Tuning a nanobody against a phage gp6-like head-tail connector protein

The target is a phage gp6-like head-tail connector protein, from a family that helps join a phage's head to its tail. The site combines a stretch of helix and loop in the middle of the chain with the C-terminal end.

Target sequence: MVNLNNSPVSLEEFKQHLRIFHDMQDSNLTTMLLAAVGSVEKFTGVDFAVDYKDNVPYQLKAAILLTAGRLFENPTDAMDGIPTVAQNLIRDFRWEK

Starting nanobody: QVQLVETGGGSVQAGDSLTLSCAASERNLDNYLLGWYRQVPGKEREPVAALRPRSGKANYADSVEGRFTISRDNAKNTMYLRMSSLKPEDTAVYYCAAKDLGNPPSNKWYWGQGTQVTVSS

Co-folded model of the target and the binder:
């Protein structure tokens, strides 16, 4: 199971993506980040707890950041789970093509 | 560069079982999506099963789920497709495949030469 200790994108990386430089929202941001990781795992079939431990492909990291960023900006948007741009970046990681 | 060699194809009767093997030249396939594809003449190659070596996670086409099992023997660097309850519609050339999903990932697929499976009714 993915948690902050083994996340392919760190909380600090996500905060930099959002340009947030304080710690007051860390709990909420962690929830959004880990939800985004879960959505990308569901879409691709990748298991980030064991796959890519030290060398996560940039396309996967970008998709996680885009997905988590959408959750941050639109907290009530539950459609699809992953933005179309993010889906296109990571489609090749899916088993079916 | 990955070289893949399939063995185990042949002719069987409907309801029989058959196991295909795929020997790989590359020892470290941990960042590859491994799989089996099949092709009937005149049709596009279609996915059958896939395996992620680190997690052991397997996926199957709906048409073979419950009948086929993909597995790997890390010590022998060999991937397997155990096919049971075979049907005439499973008749095809079966290809072993590996796709490099490293960092950076390549769009390159590595294919074996194919092995014929024929299922008679």
């Amino acid at each position: 199971m993915v948690n902050l200790n083994n996340s392919p994108v760190s909380l600090e990386e996500f905060k930099q993506h959002l340009r947030i430089f304080h710690d007051m929202q860390d709990s909420n941001l962690t929830t959004m980040l880990l939800a985004a990781v879960g959505s990308v795992e569901k879409f691709t079939g990748v298991d980030f707890a064991v796959d890519y431990k030290d060398n996560v492909p940039y396309q996967l990291k970008a998709a996680i950041l885009l997905t988590a960023g959408r959750l941050f900006e639109n907290p009530t948007d539950a459609m699809d789970g992953i933005p179309t741009v993010a889906q296109n970046l990571i489609r090749d990681f899916r088993w079916e093509k | 560069q990955v070289q893949l060699v399939e063995t185990g194809g042949g002719s069987v009767q409907a309801g029989d079982s058959l196991t295909l093997s795929c020997a790989a030249s590359e020892r470290n396939l941990d960042n590859y999506l491994l799989g089996w594809y099949r092709q009937v003449p005149g049709k596009e190659r279609e996915p059958v099963a896939a395996l992620r070596p680190r997690s052991g996670k397997a996926n199957y086409a709906d048409s073979v789920e419950g009948r086929f099992t993909i597995s790997r023997d890390n010590a022998k660097n060999t991937m397997y497709l155990r096919m049971s309850s075979l049907k005439p519609e499973d008749t095809a050339v079966y290809y072993c495949a590996a796709k490099d999903l490293g960092n950076p990932p390549s769009n390159k697929w590595y294919w074996g030469q194919g092995t014929q499976v024929t299922v008679s009714s």

Numbering is sequential along each chain, with no antibody scheme applied. All structures and binding outcomes here are computed, and none has been measured.

Initially, the binder's CDR2 loop lies along target residues Thr44 to Asp51, CDR3 reaches from target Tyr52 to Phe93, and binder Leu33, Pro47, Ala50 and Asn59 surround target Trp95. Mutations always refer to the binder, and each design is compared with its parent, the best design so far.

N31W/N59V/W109Q appears detrimental to binding in the model. In the parent, Asn59 rests against target Trp95, CDR1's Asn31 grazes target Tyr52, and CDR3's Trp109 has no steady partner. The variant has no reliable pose, so the cause is unclear.

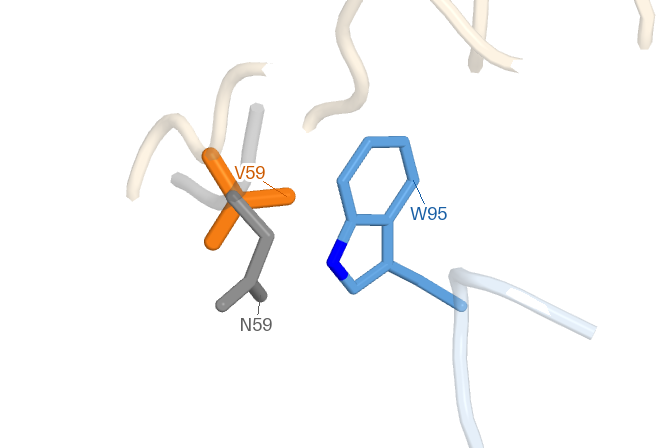
N59V beside target Trp95, with the old side chain gray, the new one orange and target residues blue. Throughout, dashed lines are the polar contacts of just the one model drawn; the discussion ignores those that don't recur across predictions.

S55N/K99R/L101N/P105L weakens predicted binding. The parent's Lys99 forms a salt bridge with target Asp92, while Leu101 and Pro105 lean on target Phe93. A polar Asn101 may suit that aromatic surface poorly, but the model cannot place this variant with confidence.

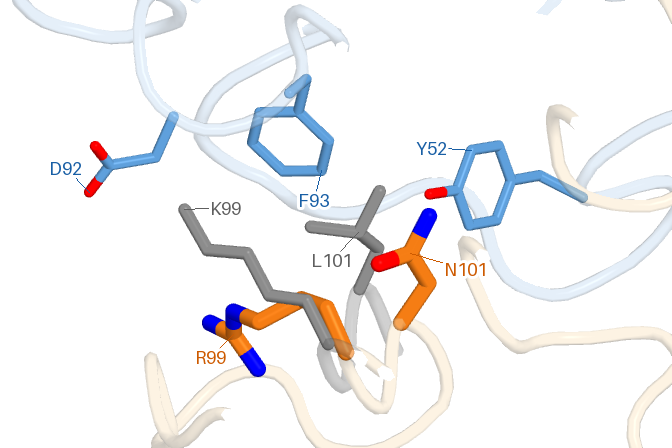
L101N and K99R laid onto the parent's pose, near target Tyr52, Asp92 and Phe93.

Our model estimates that R52T/R54Y/G102I/N103T diminishes binding. It replaces Arg52, which hydrogen-bonds to the backbone of target Thr44, Gly45 and Phe93, and Asn103, which bonds to target Asn55 and Val56. No dependable pose shows which change matters, and the starting design remains the parent.

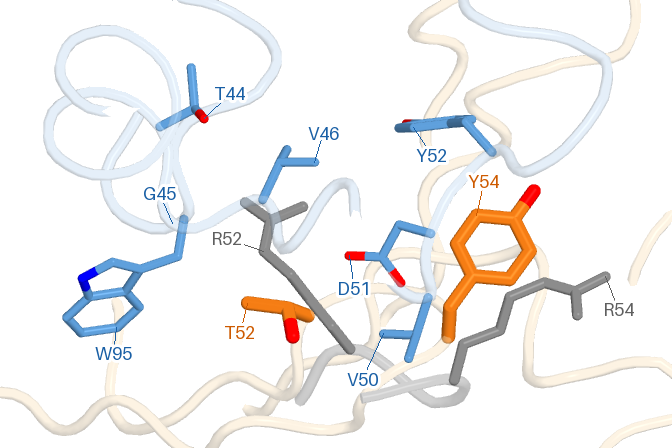
R52T and R54Y laid onto the parent's pose, near target Thr44, Gly45, Val50 and Asp51.

With A58T/G102F/S106Y/N107G, predicted binding improves over the parent. In CDR3, Phe102 now packs against target Tyr52, and Tyr106 covers target Pro57, Gln59 and Phe93, where glycine and serine offered little. The added aromatic surface plausibly outweighs the loss of Asn103's hydrogen bonds, though neither ring is tested alone here. All four mutations carry forward.

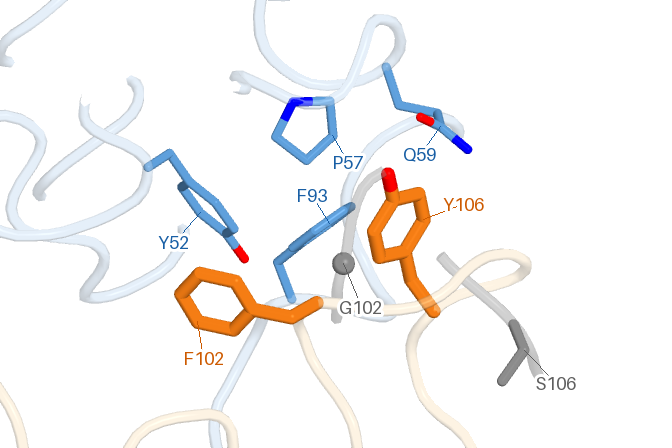
S106Y and G102F with target Tyr52, Pro57, Gln59 and Phe93.

When introduced into this binder, K99M/Y106S/K108Y/W109D improves predicted binding. Lys99's hydrogen bonds to the backbone of target Asp92 and Arg94 give way to Met99 packing on target Lys97, and Asp109 lightly brushes that lysine. Trading two lysines for neutral residues and adding an acid may ease the approach to it. Tyr106's packing is lost, so it is evidently dispensable in this combination. This design becomes the parent.

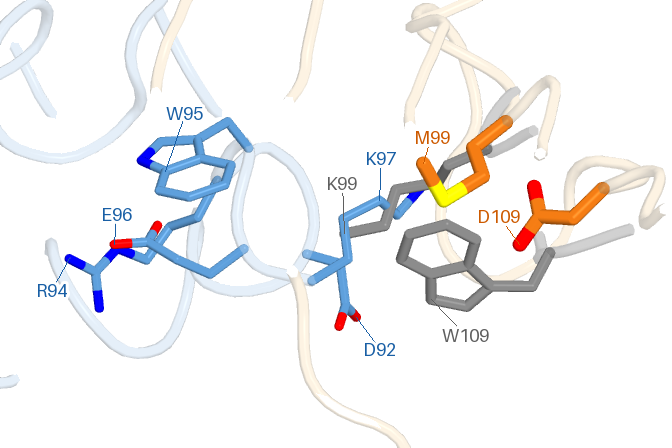
K99M and W109D with target Asp92, Arg94, Trp95, Glu96 and Lys97.

R52K/N59Y/D100Y appears strongly detrimental to predicted binding. The parent's Arg52 bonds to the backbone of target Thr44 and Gly45 and pairs with target Asp51. Lysine keeps the charge with fewer hydrogen-bond donors, and both tyrosines add bulk, but without a credible pose the loss cannot be assigned.

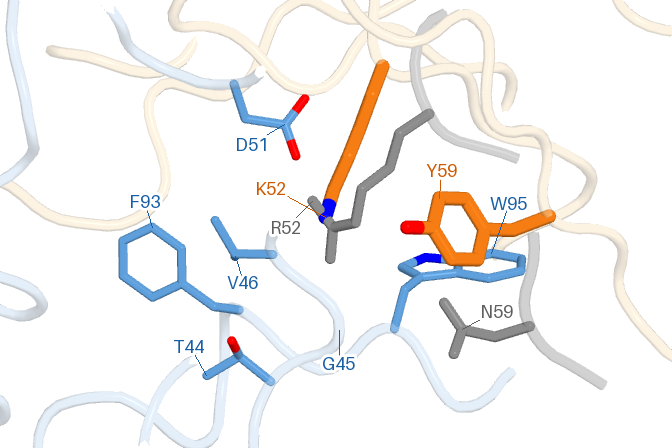
R52K and N59Y near target Thr44, Gly45, Asp51 and Trp95.

N59Y/L101V/P104L/P105G weakens modelled binding. Tyr59 keeps target Trp95 and gains a bond to the target's Gly45 backbone. However, Val101 loses Leu101's backbone bond to target Tyr52, and Leu104 lies against target Gln59 instead of Asp92 and Phe93. Removing both prolines may also loosen CDR3.

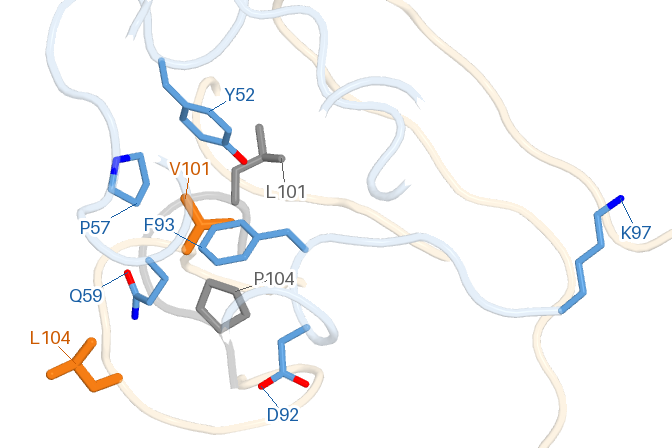
L101V and P104L with target Tyr52, Gln59, Asp92 and Phe93.

Our model estimates that R54I/M99G/L101I/P105Y leaves binding essentially unchanged. Ile101 keeps the backbone bond to target Tyr52 and packs against it. The other substitutions give up packing on target Asp51, Lys97 and Asp92, while binder Tyr37 and Tyr108 gain bonds to the target's C-terminal backbone. Gains and losses may cancel, and the parent stays.

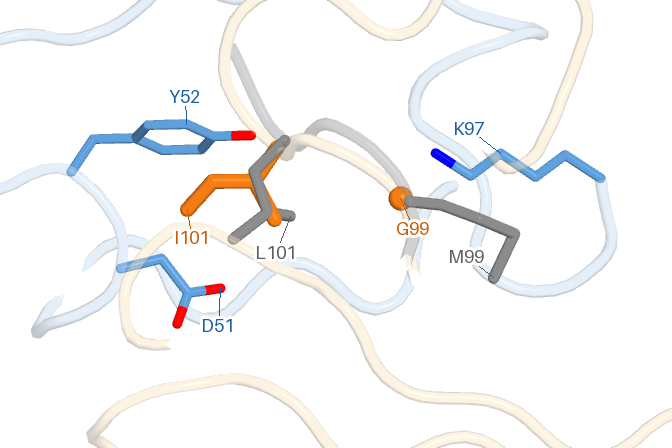
L101I and M99G with target Asp51, Tyr52 and Lys97.

With R52S, predicted binding improves over the parent. This is surprising, since serine gives up arginine's backbone bonds and its salt bridge to target Asp51. Elsewhere, the binder's Arg54 backbone now bonds to Asp51, and framework Tyr37 engages target Lys97. A smaller side chain may let the surfaces settle together better, and Ser52 is carried forward.

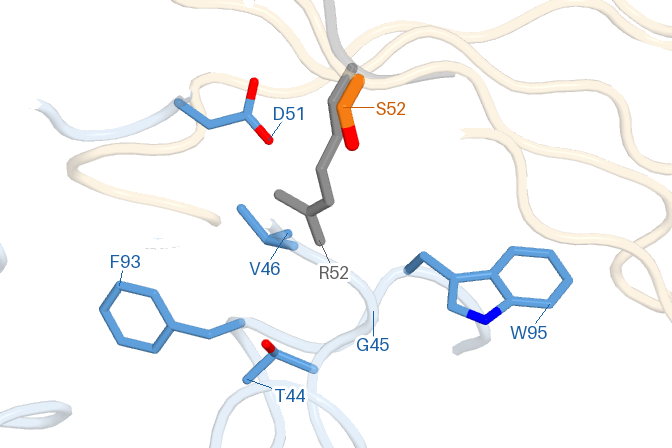
R52S with target Thr44, Gly45, Val46 and Asp51.

When introduced into this binder, F102A impairs predicted binding. Phe102 packs against target Tyr52 and Asn55, whereas alanine offers only a backbone bond to Asn55. Met99 also loses touch with target Lys97. This single mutation suggests that the ring's broad surface is worth more than the new polar contact, so Phe102 stays.

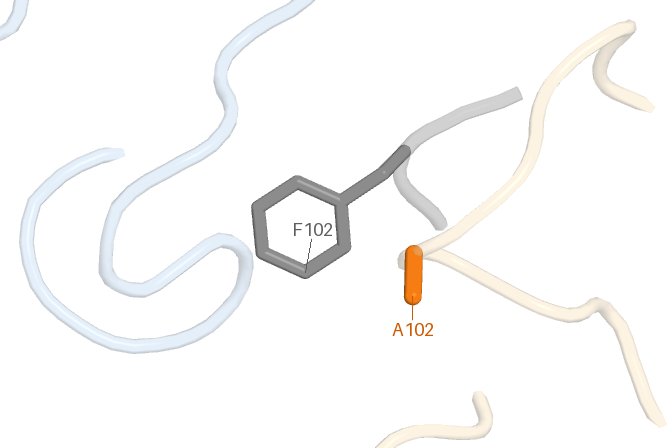
F102A, with the old binder laid onto the new pose and no target residue close enough to draw.

A50W/F102W/P105H appears highly detrimental to binding in the model, which finds no convincing pose. In the parent, little Ala50 sits against target Trp95, Phe102 against target Tyr52, and Pro105's backbone bonds to target Lys97. All three replacements are larger, so crowding is a plausible explanation.

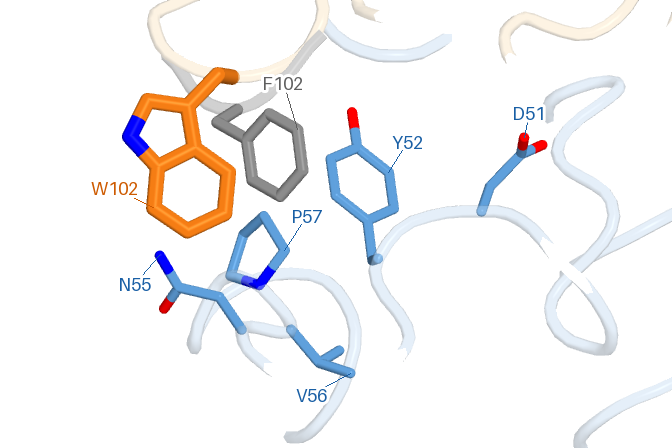
F102W near target Asp51, Tyr52, Asn55 and Pro57.

L34M/P53V/D100N strengthens predicted binding. None of the new side chains touches the target steadily, so direct contacts do not explain the gain. Nearby, binder Lys57, Asn59 and Leu101 gain packing on target Val46, Gly45 and Asp51, respectively, and Arg54 no longer sits near the like-charged target Lys53. The loops may have shifted subtly. This design becomes the parent.

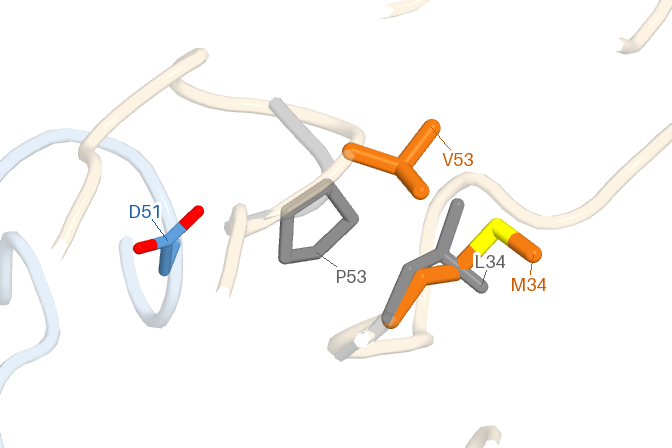
P53V and L34M, with target Asp51.

Our model estimates that L33Y/S106T/G107D greatly diminishes binding. The parent's Leu33 nestles against target Trp95, and Gly107's backbone bonds to target Lys97. Tyrosine could crowd the tryptophan, and aspartate could restrict a backbone shape that glycine allows, but the pose is too uncertain to tell.

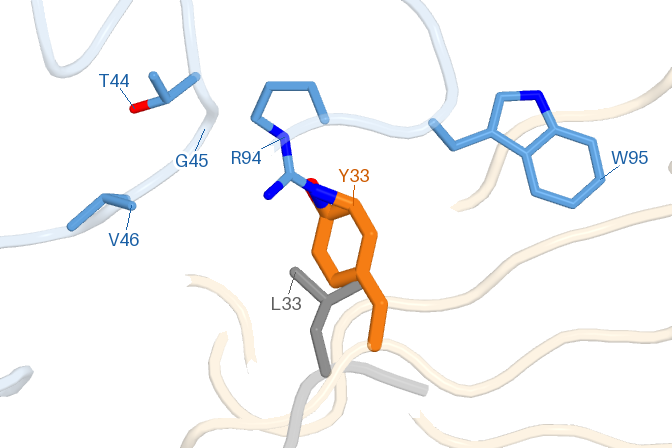
L33Y near target Gly45, Val46, Arg94 and Trp95.

With S52G/K57F/N59L/L101Y, predicted binding deteriorates sharply, and no trustworthy pose remains. In the parent, Ser52 hydrogen-bonds to target Asp51, while Lys57 and Asn59 bond to the target's Gly45 backbone. Their replacements have no polar side chains to do this, and Tyr101 adds bulk beside target Tyr52. Either effect could contribute.

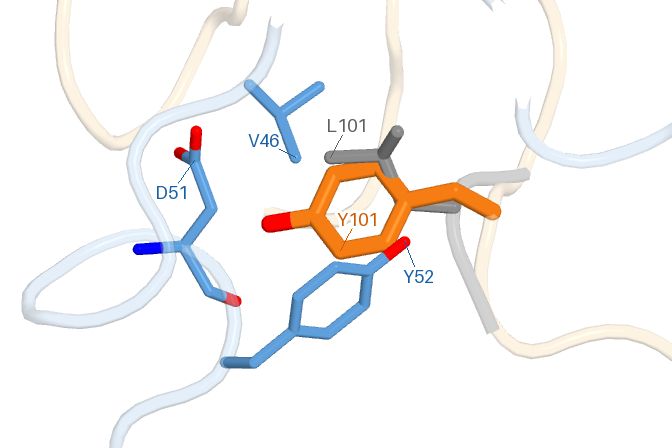
L101Y laid onto the parent's pose, near target Val46, Asp51 and Tyr52.

When introduced into this binder, P104Y severely impairs predicted binding. Pro104 fits against target Asp92 and Phe93, and replacing it alone leaves the model unsure where the binder sits. Proline's compact ring probably both fits this spot and holds CDR3 in shape.

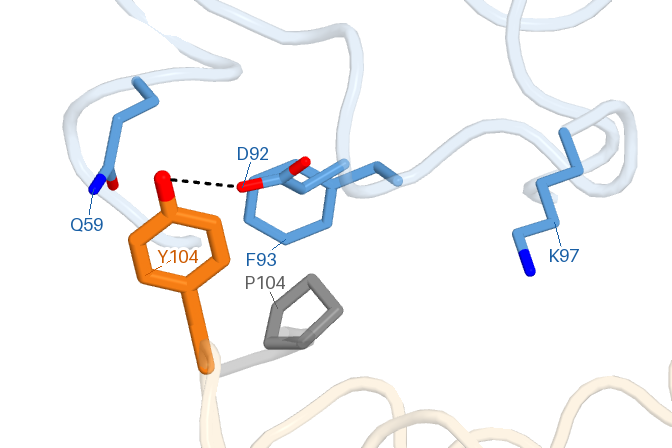
P104Y near target Gln59, Asp92, Phe93 and Lys97.

L33I appears very detrimental to predicted binding. Leucine packs on target Trp95, whereas isoleucine loses that contact and only skims target Val46. Binder Arg54 and Lys57 also lose packing on target Val50 and Val46. Because the two residues are isomers, the likely issue is shape: isoleucine branches closer to the backbone.

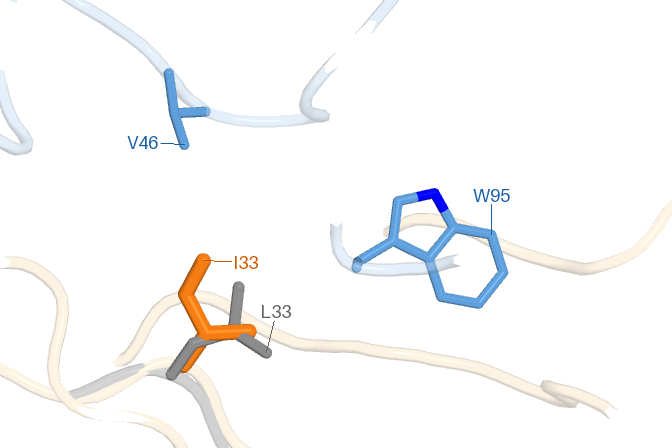
L33I with target Val46 and Trp95.

R54I/S106N/G107R markedly weakens predicted binding and yields no reliable pose. Isoleucine cannot keep binder Arg54's salt bridge to target Asp54, and Arg107 puts a positive charge near target Lys97. R54I was tolerated in an earlier combination, so it cannot simply be blamed here.

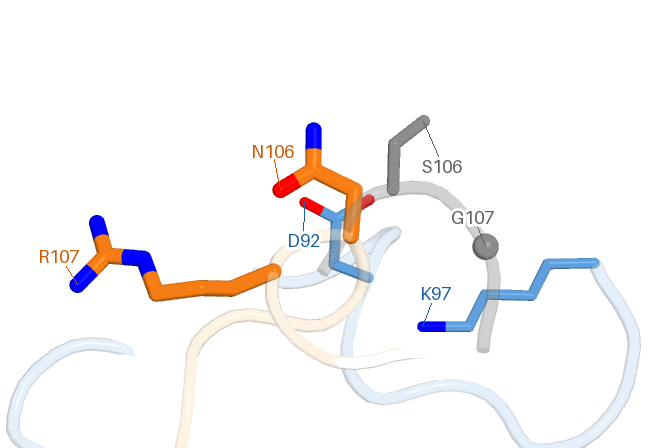
S106N and G107R laid onto the parent's pose, near target Asp92 and Lys97.

Our model estimates that L101I makes little difference to binding. Like leucine, isoleucine packs on target Asp51 and Tyr52 and keeps the backbone bond to Tyr52, although binder Ser55 loses contact with target Asp47. The swap that is costly at position 33 is tolerated here, perhaps because a backbone bond depends less on side-chain shape. The parent keeps Leu101.

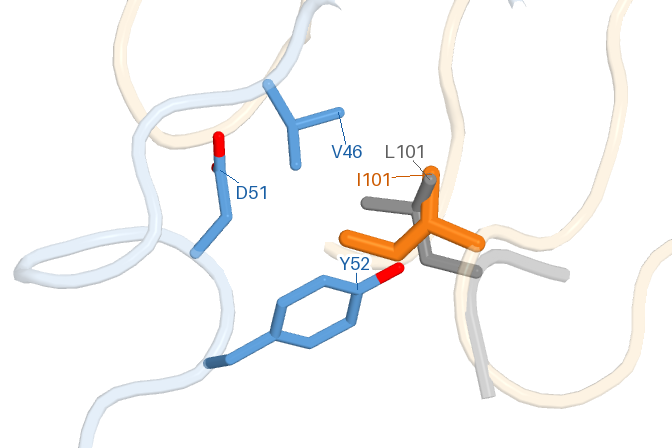
L101I with target Val46, Asp51 and Tyr52.

With K57R/F102S/P104F, predicted binding falls far below the parent's. The design alters Lys57, which bonds to target Gly45, and removes Phe102's packing on target Tyr52, Asn55 and Pro57. It also puts an aromatic ring in place of Pro104. No clear pose emerges, but the result agrees with the single mutations at 102 and 104.

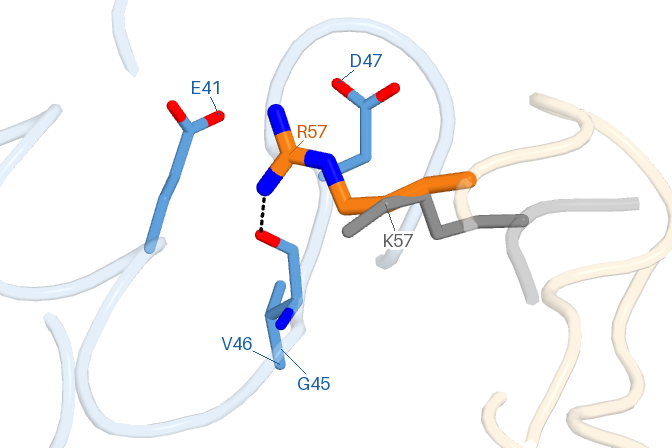
K57R near target Glu41, Gly45, Val46 and Asp47.

The best design overall is the one produced by L34M/P53V/D100N, which also carries R52S, A58T, K99M, G102F, N107G, K108Y and W109D. Its interface is modelled with confidence, and its predicted binding is far better than the starting design's.

Final sequence: QVQLVETGGGSVQAGDSLTLSCAASERNLDNYLMGWYRQVPGKEREPVAALSVRSGKTNYADSVEGRFTISRDNAKNTMYLRMSSLKPEDTAVYYCAAMNLFNPPSGYDYWGQGTQVTVSS

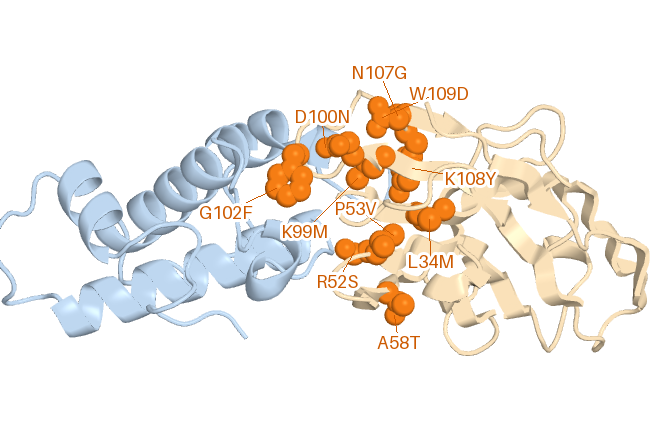
The final complex, with the target pale blue, the binder pale orange and side chains that differ from the start as orange spheres.

The predictions favor a closely fitted cradle for target Trp95, made of binder Leu33, Pro47, Ala50 and Asn59. Beside it, binder Tyr37, Pro105, Gly107 and Tyr108 hydrogen-bond to the target's C-terminal end, and Met99 packs on target Lys97. In CDR2, the predictions favor serine over arginine at 52, next to target Asp51. The modelled interface also uses polar side chains at 57 and 59 for the target's Gly45 backbone, and Arg54 for target Asp54. In CDR3, the preferred residues are leucine or isoleucine at 101 and phenylalanine at 102, both against target Tyr52, with proline at 104 against target Asp92 and Phe93.

The clearest changes to avoid, according to the model, are isoleucine at 33, alanine at 102 and tyrosine at 104. Combinations that add bulk at 33 or 50, replace Gly107 or strip CDR2 of its polar groups also fare poorly, though their individual effects remain unresolved.